Client: The target is an HTH cro/C1-type domain-containing protein.

Target sequence: MSISYKRLWKLLIDRDMKKKDLIEASGISTASMAKLGRGDNITTEVLLKICKALDCELEDIMEIDRG

Starting minibinder sequence: SEEEDAADENLDDIPLTDKTINTTIAEMEKVDPKLADIGLTIVVDGGSNKTISKVSAALAKKDPELGLTFKKLAKKWKRDAS

This is the structural model for those sequences.
């Protein structure tokens, strides 16, 4: 069971944003961005920072991948 | 030096932690912001061993320890990614 951030990557493309732009807008760390890239564990604090920066909901950036 | 082999054997000596990743990228930004941007892309999206070595070598011209640290970090991150 894992979390997929595929929705987030699509949303960045739709907004013409690079991952660097998201870091600057949200204030998340480089390590958090790297974890997002590989689908690793991150805190809900990081997720909320991203949602605030993109003015979106959690469901817009992540989904549970059943396997 | 023969300690090059110890450095290779110490790939696991660099922990894949938030602090290590953040510190390495922050130091790269001090050295060369363009190299730091490439390093961030490698860590997030992945990179070939060739690209990792190119970035490491470019960093090493200004800061040899940073170049080695980035190389170890990027290789370990790539190895652990699925």
């Amino acid at each position: 069971m894992s979390i997929s951030y595929k929705r987030l990557w699509k949303l960045l493309i739709d907004r013409d944003m690079k991952k660097k732009d998201l870091i600057e807008a949200s204030g998340i760390s480089t390590a958090s961005m790297a974890k997002l890239g590989r689908g690793d564990n991150i805190t809900t604090e990081v997720l909320l920072k991203i949602c605030k920066a993109l003015d979106c909901e959690l469901e817009d950036i992540m989904e549970i991948d059943r396997g | 030096s023969e300690e090059e082999d110890a450095a290779d054997e110490n790939l696991d000596d660099i922990p894949l932690t938030d602090k290590t990743i953040n510190t390495t990228i922050a130091e790269m930004e001090k050295v060369d912001p363009k190299l730091a941007d490439i390093g961030l892309t490698i860590v997030v999206d992945g990179g070939s061993n060739k690209t990792i070595s190119k970035v490491s070598a470019a960093l090493a011209k200004k800061d040899p320890e940073l170049g080695l640290t980035f190389k170890k970090l990027a290789k370990k991150w790539k190895r652990d990614a699925s």

Consultant: All structures and binding outcomes here are computed predictions, not measurements.

Client: What does mutating the binder's Trp77 to Glu do to predicted affinity?

Consultant: It reduces predicted affinity, so the starting design remains the baseline. Trp77, in helix 5, lies against the target's Ala34, Lys35 and Arg38, and the variant has no reliably modelled pose. Glutamate's charge might suit those basic neighbours, but apparently cannot replace the broad ring.

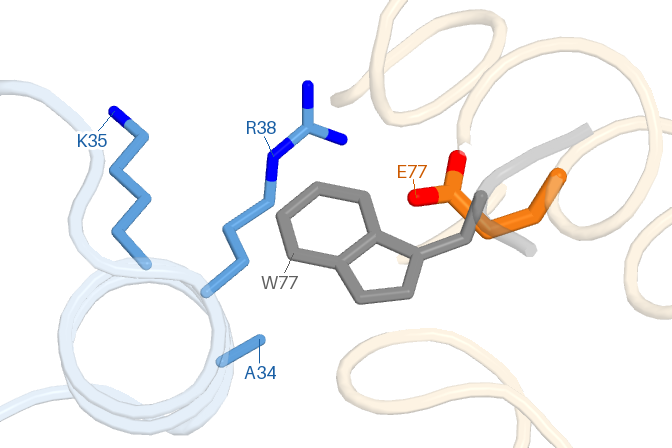
Trp77 to Glu on the baseline pose near target Ala34, Lys35 and Arg38, with the old side chain gray, the new one orange and target residues blue. Throughout, dashed lines are the polar contacts of just the one model drawn; the text follows the consensus of the predictions, so the two can differ.

Client: Is Asp37 to Ser in the binder an improvement over the baseline?

Consultant: No, it is predicted to be a setback. Asp37, in helix 3, only grazes target Lys20, yet with serine the binder's placement becomes uncertain. The negative charge may help even without a close contact.

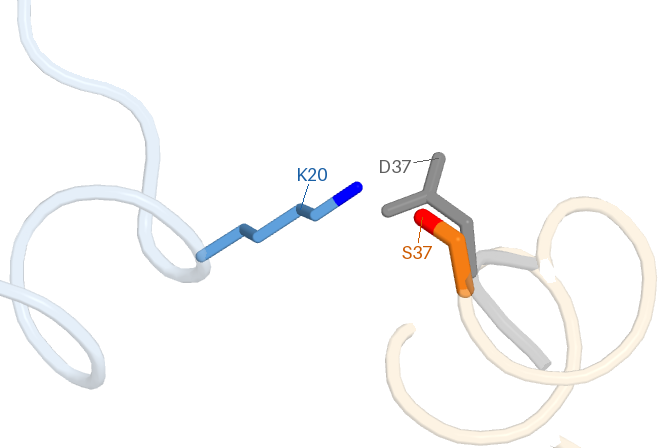
Asp37 to Ser on the baseline pose, with target Lys20.

Client: I need a binder at least as good as the baseline. Does Val43 to Leu clear that bar?

Consultant: Yes, it is predicted to surpass it by far, and becomes the baseline. Either side chain at this helix 3 position just brushes target Ala34, but its neighbours gain contacts: binder Leu40 with target Lys19 and Met33, and binder Val44 with target Trp9. The larger leucine may help indirectly, by seating the helix better.

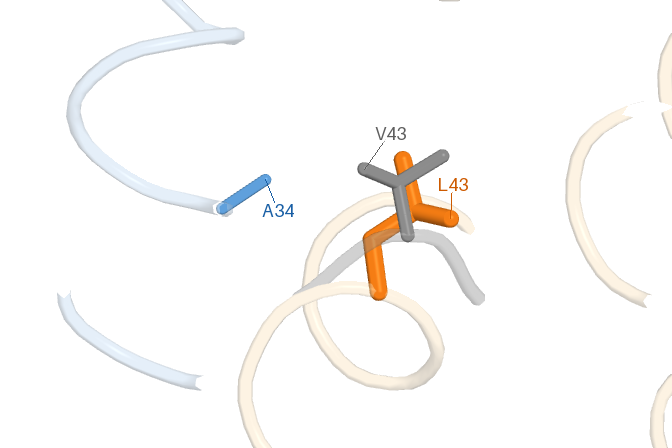
Val43 to Leu, with target Ala34.

Client: Is weaker binding expected with the binder's Asn22 to Val?

Consultant: Yes, much weaker binding is predicted. Asn22, in helix 2, hydrogen bonds to the target backbone at Thr30 and Ala31. Valine's side chain cannot make such bonds, and no convincing complex emerges.

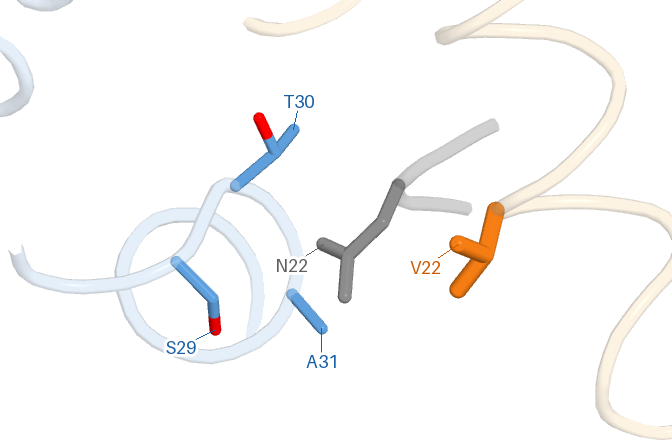
Asn22 to Val on the baseline pose, with target Ser29, Thr30 and Ala31.

Client: Is the binder's Asp18 to Val better, worse or a tie?

Consultant: Far worse, in the prediction. Asp18, also in helix 2, rests on target Ala31 and forms a salt bridge with target Lys35. Valine removes the charge and suits a helix rather poorly, either of which could explain why the pose becomes doubtful.

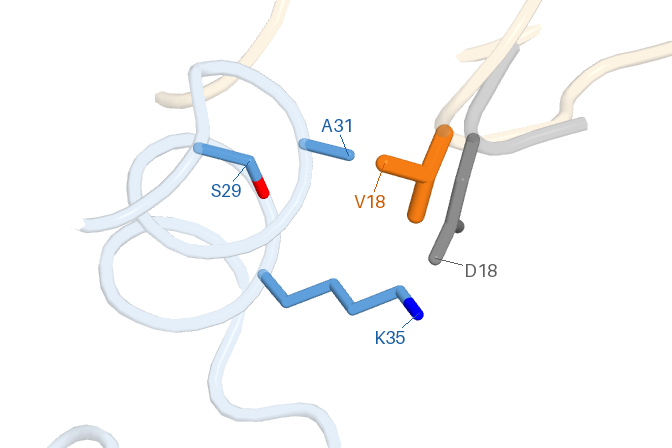
Asp18 to Val on the baseline pose, with target Ser29, Ala31 and Lys35.

Client: What does Leu43 to Ala do to the binder's computed affinity?

Consultant: It sharply reduces predicted affinity, so leucine stays. Although Leu43 hardly meets target Ala34, the alanine variant cannot be placed with confidence. Together with leucine's advantage over valine, this suggests that hydrophobic bulk here supports the binding surface.

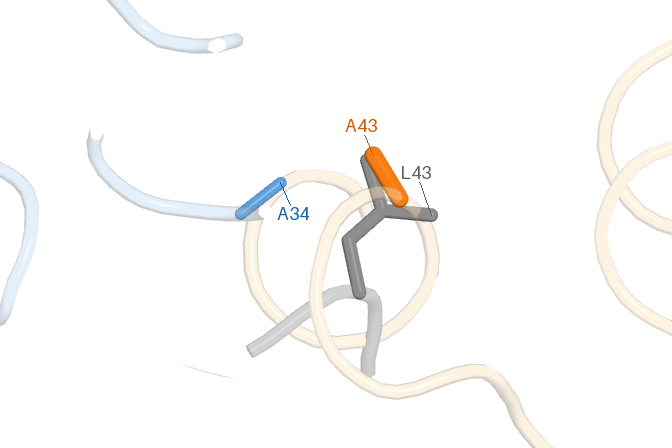
Leu43 to Ala on the baseline pose, with target Ala34.

Client: Does Leu16 to Tyr improve the binder?

Consultant: No, it is modelled as worse. Leu16 sits in a loop without lasting target contact. Tyrosine lies against target Arg38 and hydrogen bonds to it, but binder Leu40 loses its packing with target Met33. The new contact may not repay what is disturbed elsewhere.

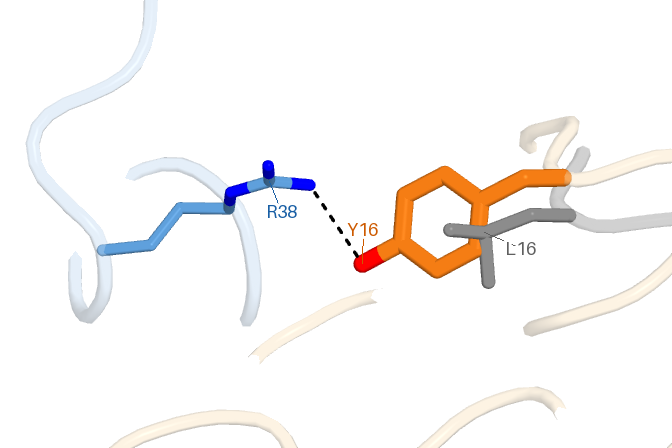
Leu16 to Tyr, with target Arg38.

Client: Does a binder with Asp45 to Tyr at least match the baseline?

Consultant: No, it is predicted to fall far short. Asp45, in helix 3, makes a salt bridge with target Lys19. Tyrosine is neutral and much bulkier, and the variant finds no dependable pose, probably through lost charge pairing, crowding or both.

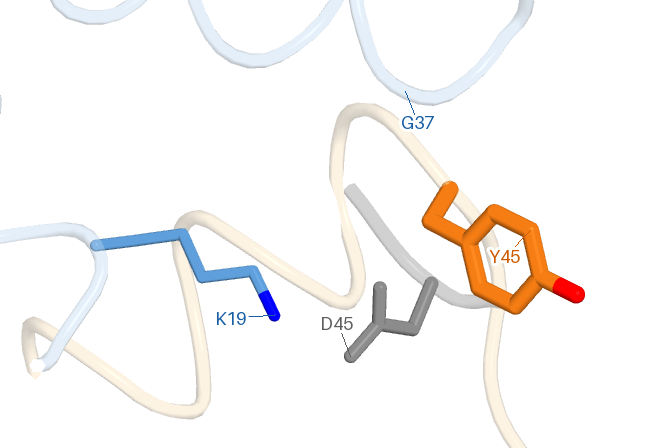
Asp45 to Tyr on the baseline pose, with target Lys19 and Gly37.

Client: Is the binder expected to hold less well with Asn22 to His?

Consultant: Yes, far weaker binding is expected. Histidine can form hydrogen bonds, yet like valine it leaves the complex uncertain. Reaching the target backbone at Thr30 and Ala31 seems to depend on the size and geometry of asparagine's amide as well as its polarity.

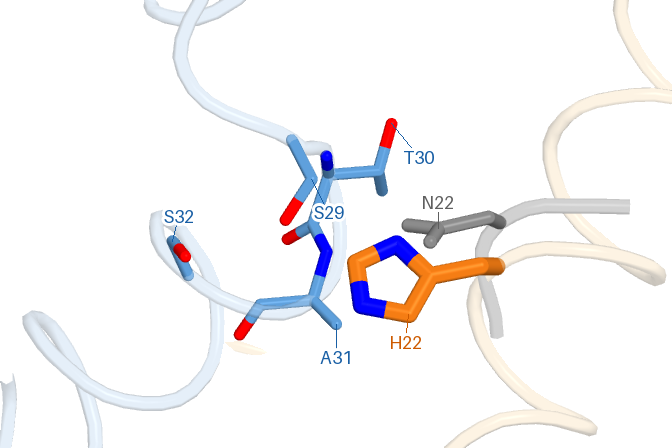
Asn22 to His on the baseline pose, with target Ser29, Thr30, Ala31 and Ser32.

Client: How would you tag the binder's Trp77 to Val: better, worse or tie?

Consultant: Worse, by a large computed margin. In the baseline, Trp77 covers target Ala34, Lys35 and Arg38, with a backbone hydrogen bond to that arginine. Valine gives no trustworthy pose. It is hydrophobic but presumably too small to span the patch.

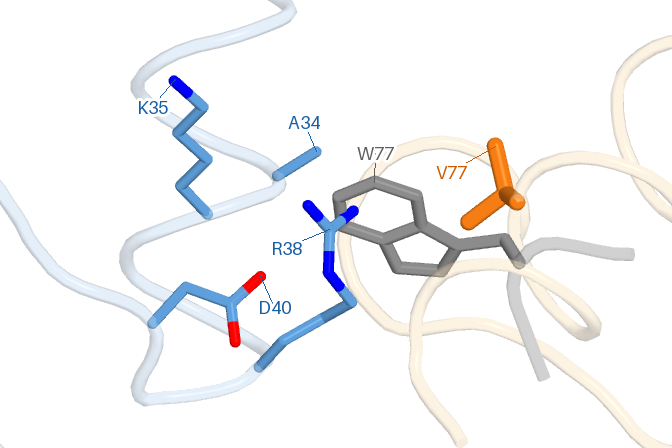
Trp77 to Val, with target Ala34, Lys35, Arg38 and Asp40.

Client: What happens to modelled affinity when the step is binder Asp37 to Asn?

Consultant: Predicted affinity drops steeply. Asp37 only skims target Lys18 and Lys20, and asparagine has nearly the same shape, yet the binding mode becomes unclear. Serine and asparagine both remove the charge, which points to attraction toward those lysines.

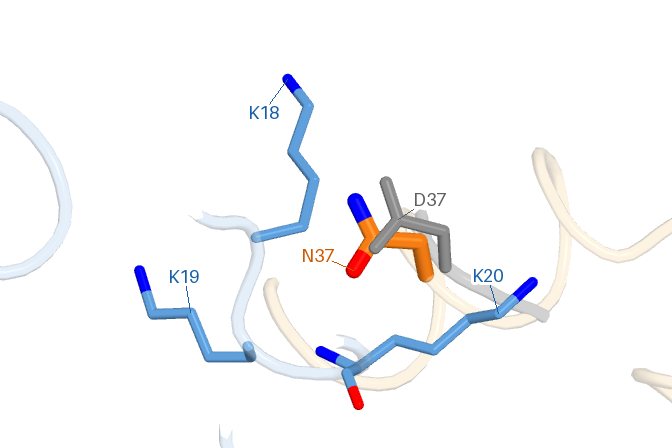
Asp37 to Asn on the baseline pose, with target Lys18, Lys19 and Lys20.

Client: Is the binder's Asp18 to Leu an improvement?

Consultant: No, it is a large predicted loss. Leucine suits a helix and could in principle pack against target Ala31, but no credible pose results. Like valine, it cannot pair with target Lys35, making the missing salt bridge the likely shared cause.

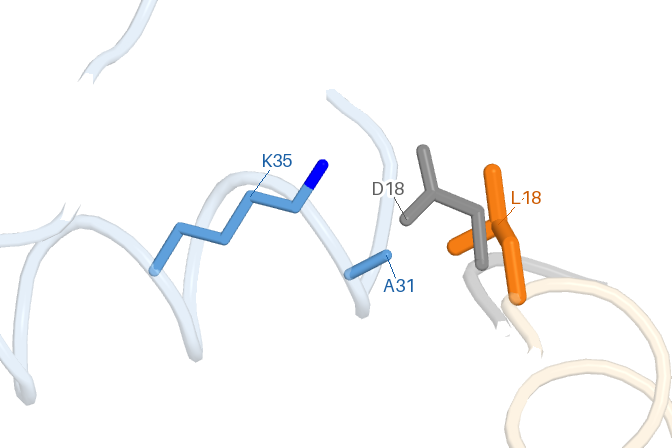
Asp18 to Leu on the baseline pose, with target Ala31 and Lys35.

Client: Is a binder with Asp80 to Glu at least as good as the baseline?

Consultant: Yes, it roughly matches it in the prediction, though the baseline keeps aspartate. Both acids make only glancing contact with target Arg38 from helix 5, so the extra length appears to matter little.

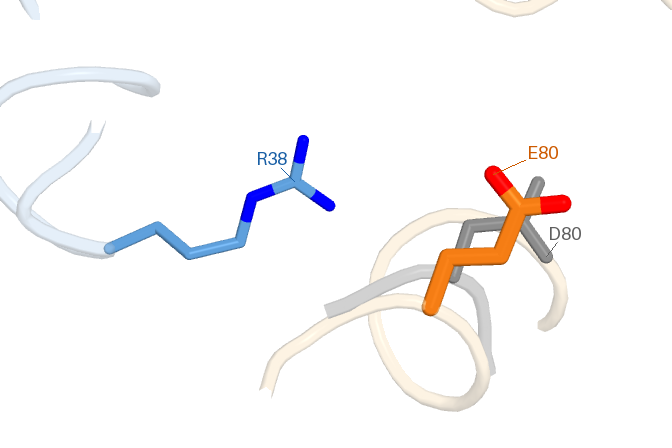
Asp80 to Glu, with target Arg38.

Client: Would a weaker binder be expected with Trp77 to Ala?

Consultant: Yes, a far weaker one is predicted. Alanine leaves only a methyl group where the ring covers target Ala34, Lys35 and Arg38, and the docking becomes unreliable. As with glutamate and valine, the loss of a large, flat surface is the probable reason.

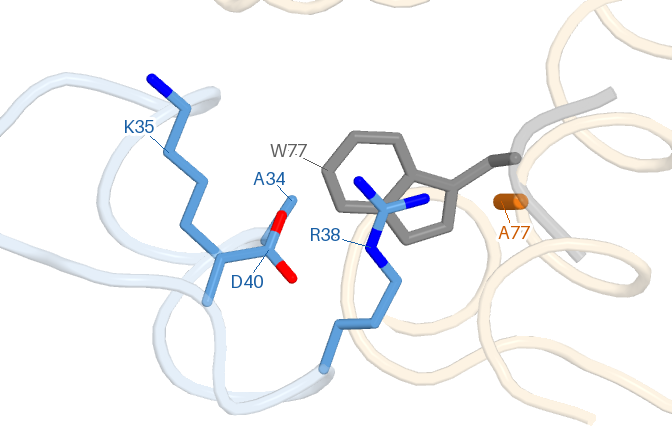
Trp77 to Ala on the baseline pose, with target Ala34, Lys35, Arg38 and Asp40.

Client: Better, worse or tie for the binder's Leu40 to Thr?

Consultant: Much worse, as modelled. From helix 3, Leu40 nestles among target Ile23, Met33, Lys19 and Lys20, and even lysines offer nonpolar stems to pack against. Shorter and more polar, threonine probably fills that space poorly, and its complex is ill defined.

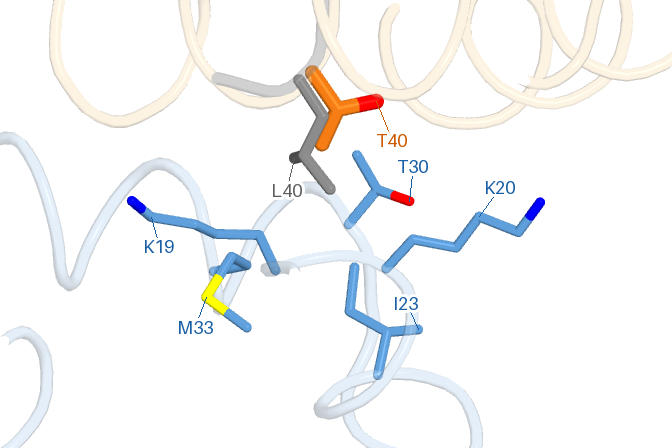
Leu40 to Thr on the baseline pose, with target Lys19, Lys20, Ile23, Thr30 and Met33.

Client: How does Ile21 to Thr affect the binder's predicted affinity?

Consultant: It greatly reduces computed affinity. Ile21, in helix 2, presses against target Thr30 and Ala31, the same residues that binder Asn22 hydrogen bonds to. Threonine keeps the branching but offers less nonpolar surface, which may be why no firm pose is found.

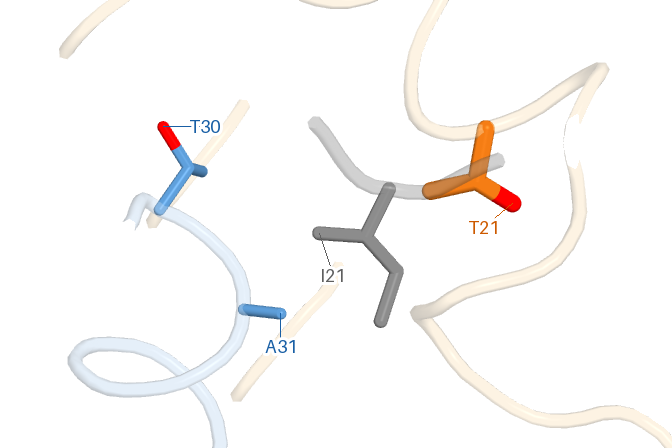
Ile21 to Thr on the baseline pose, with target Thr30 and Ala31.

Client: Is Thr41 to Asp in the binder an improvement over the baseline?

Consultant: Yes, it is a predicted improvement, and joins Leu43 in the baseline. Thr41, in helix 3, has no consistent target contact, whereas aspartate forms a salt bridge with target Lys19, already the partner of binder Asp45. Binder Leu40 loses contact with target Ile23, but the added charge pairing seems to outweigh that.

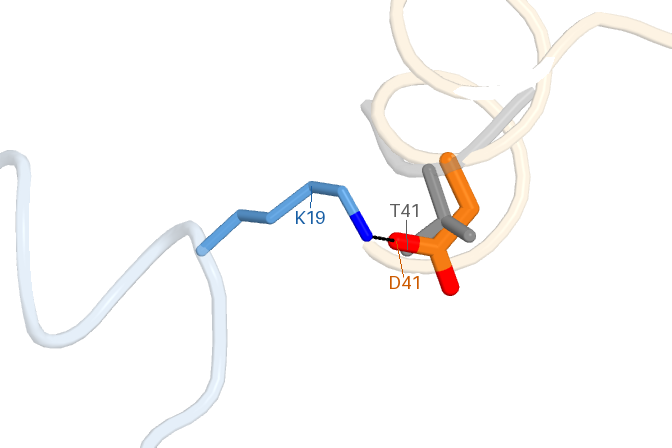
Thr41 to Asp, with target Lys19.

Client: Does the binder's Val44 to Glu clear the bar this baseline sets?

Consultant: No, its predicted binding falls far below it. Val44, in helix 3, sits against target Trp9, Lys19, Met33 and Gly37. Glutamate keeps all but Trp9, and adds a salt bridge to target Lys19 and a hydrogen bond between its own backbone and that of target Arg38.

Elsewhere, binder Asn22 gains a hydrogen bond to target Thr30 and binder Leu43 settles against target Ala34, while binder Ile21 loses its packing with target Thr30. The gains do not explain the result. Burying a charge in a largely nonpolar spot may cost more than they return.

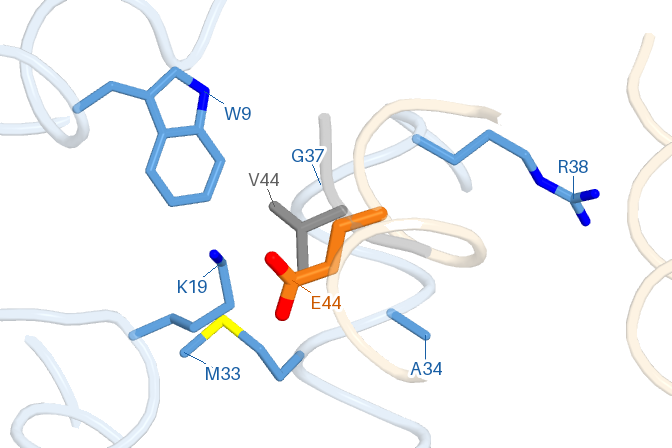
Val44 to Glu, with target Trp9, Lys19, Met33, Ala34, Gly37 and Arg38.

Client: With Asp41 now in the binder, is the Asp18 to Leu variant expected to bind less well than the baseline?

Consultant: Yes, much weaker binding is again predicted. Leucine gives up the salt bridge to target Lys35, and the pose is once more uncertain. The added acid beside target Lys19 apparently cannot compensate.

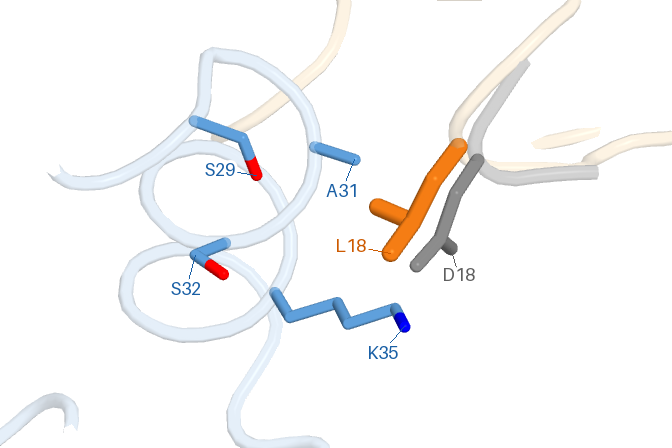
Asp18 to Leu on the baseline pose, with target Ser29, Ala31, Ser32 and Lys35.

Client: Which design is best overall?

Consultant: The one carrying Val43 to Leu and Thr41 to Asp. It is predicted to bind far better than the start, with a confidently modelled interface.

Its sequence: SEEEDAADENLDDIPLTDKTINTTIAEMEKVDPKLADIGLDILVDGGSNKTISKVSAALAKKDPELGLTFKKLAKKWKRDAS

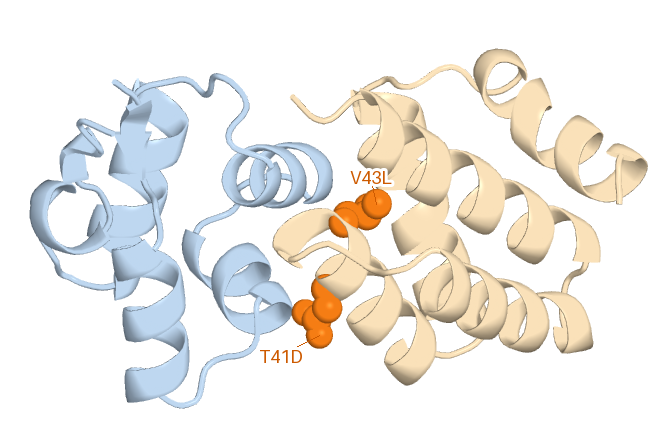
The whole final complex, with the target pale blue, the binder pale orange and side chains that differ from the start as orange spheres.

Client: What does this target want from a binder?

Consultant: The predictions favor nonpolar packing bordered by acids that face the target's lysines. On binder helix 2, that means Asp18 for target Lys35, with hydrophobic Ile21 and the amide of Asn22 meeting target Thr30 and Ala31. On binder helix 3, they favor nonpolar Leu40 and Val44, leucine's bulk at 43, a negative charge at 37, and both Asp41 and Asp45 pairing with target Lys19. On helix 5, they favor the broad ring of Trp77 across target Ala34, Lys35 and Arg38, while binder position 80 accepts either acid.

In the final model, binder Ile25 also touches target Thr30, binder Glu29 pairs with target Lys20 and binder Ala81 rests on target Arg38, though no step tests them.

The predictions argue against neutralizing the binder's acids at 18, 37 or 45, shrinking its side chains at 21, 40, 43 or 77, or replacing Asn22. They also disfavor tyrosine at 16 and glutamate at 44, even though each adds contacts.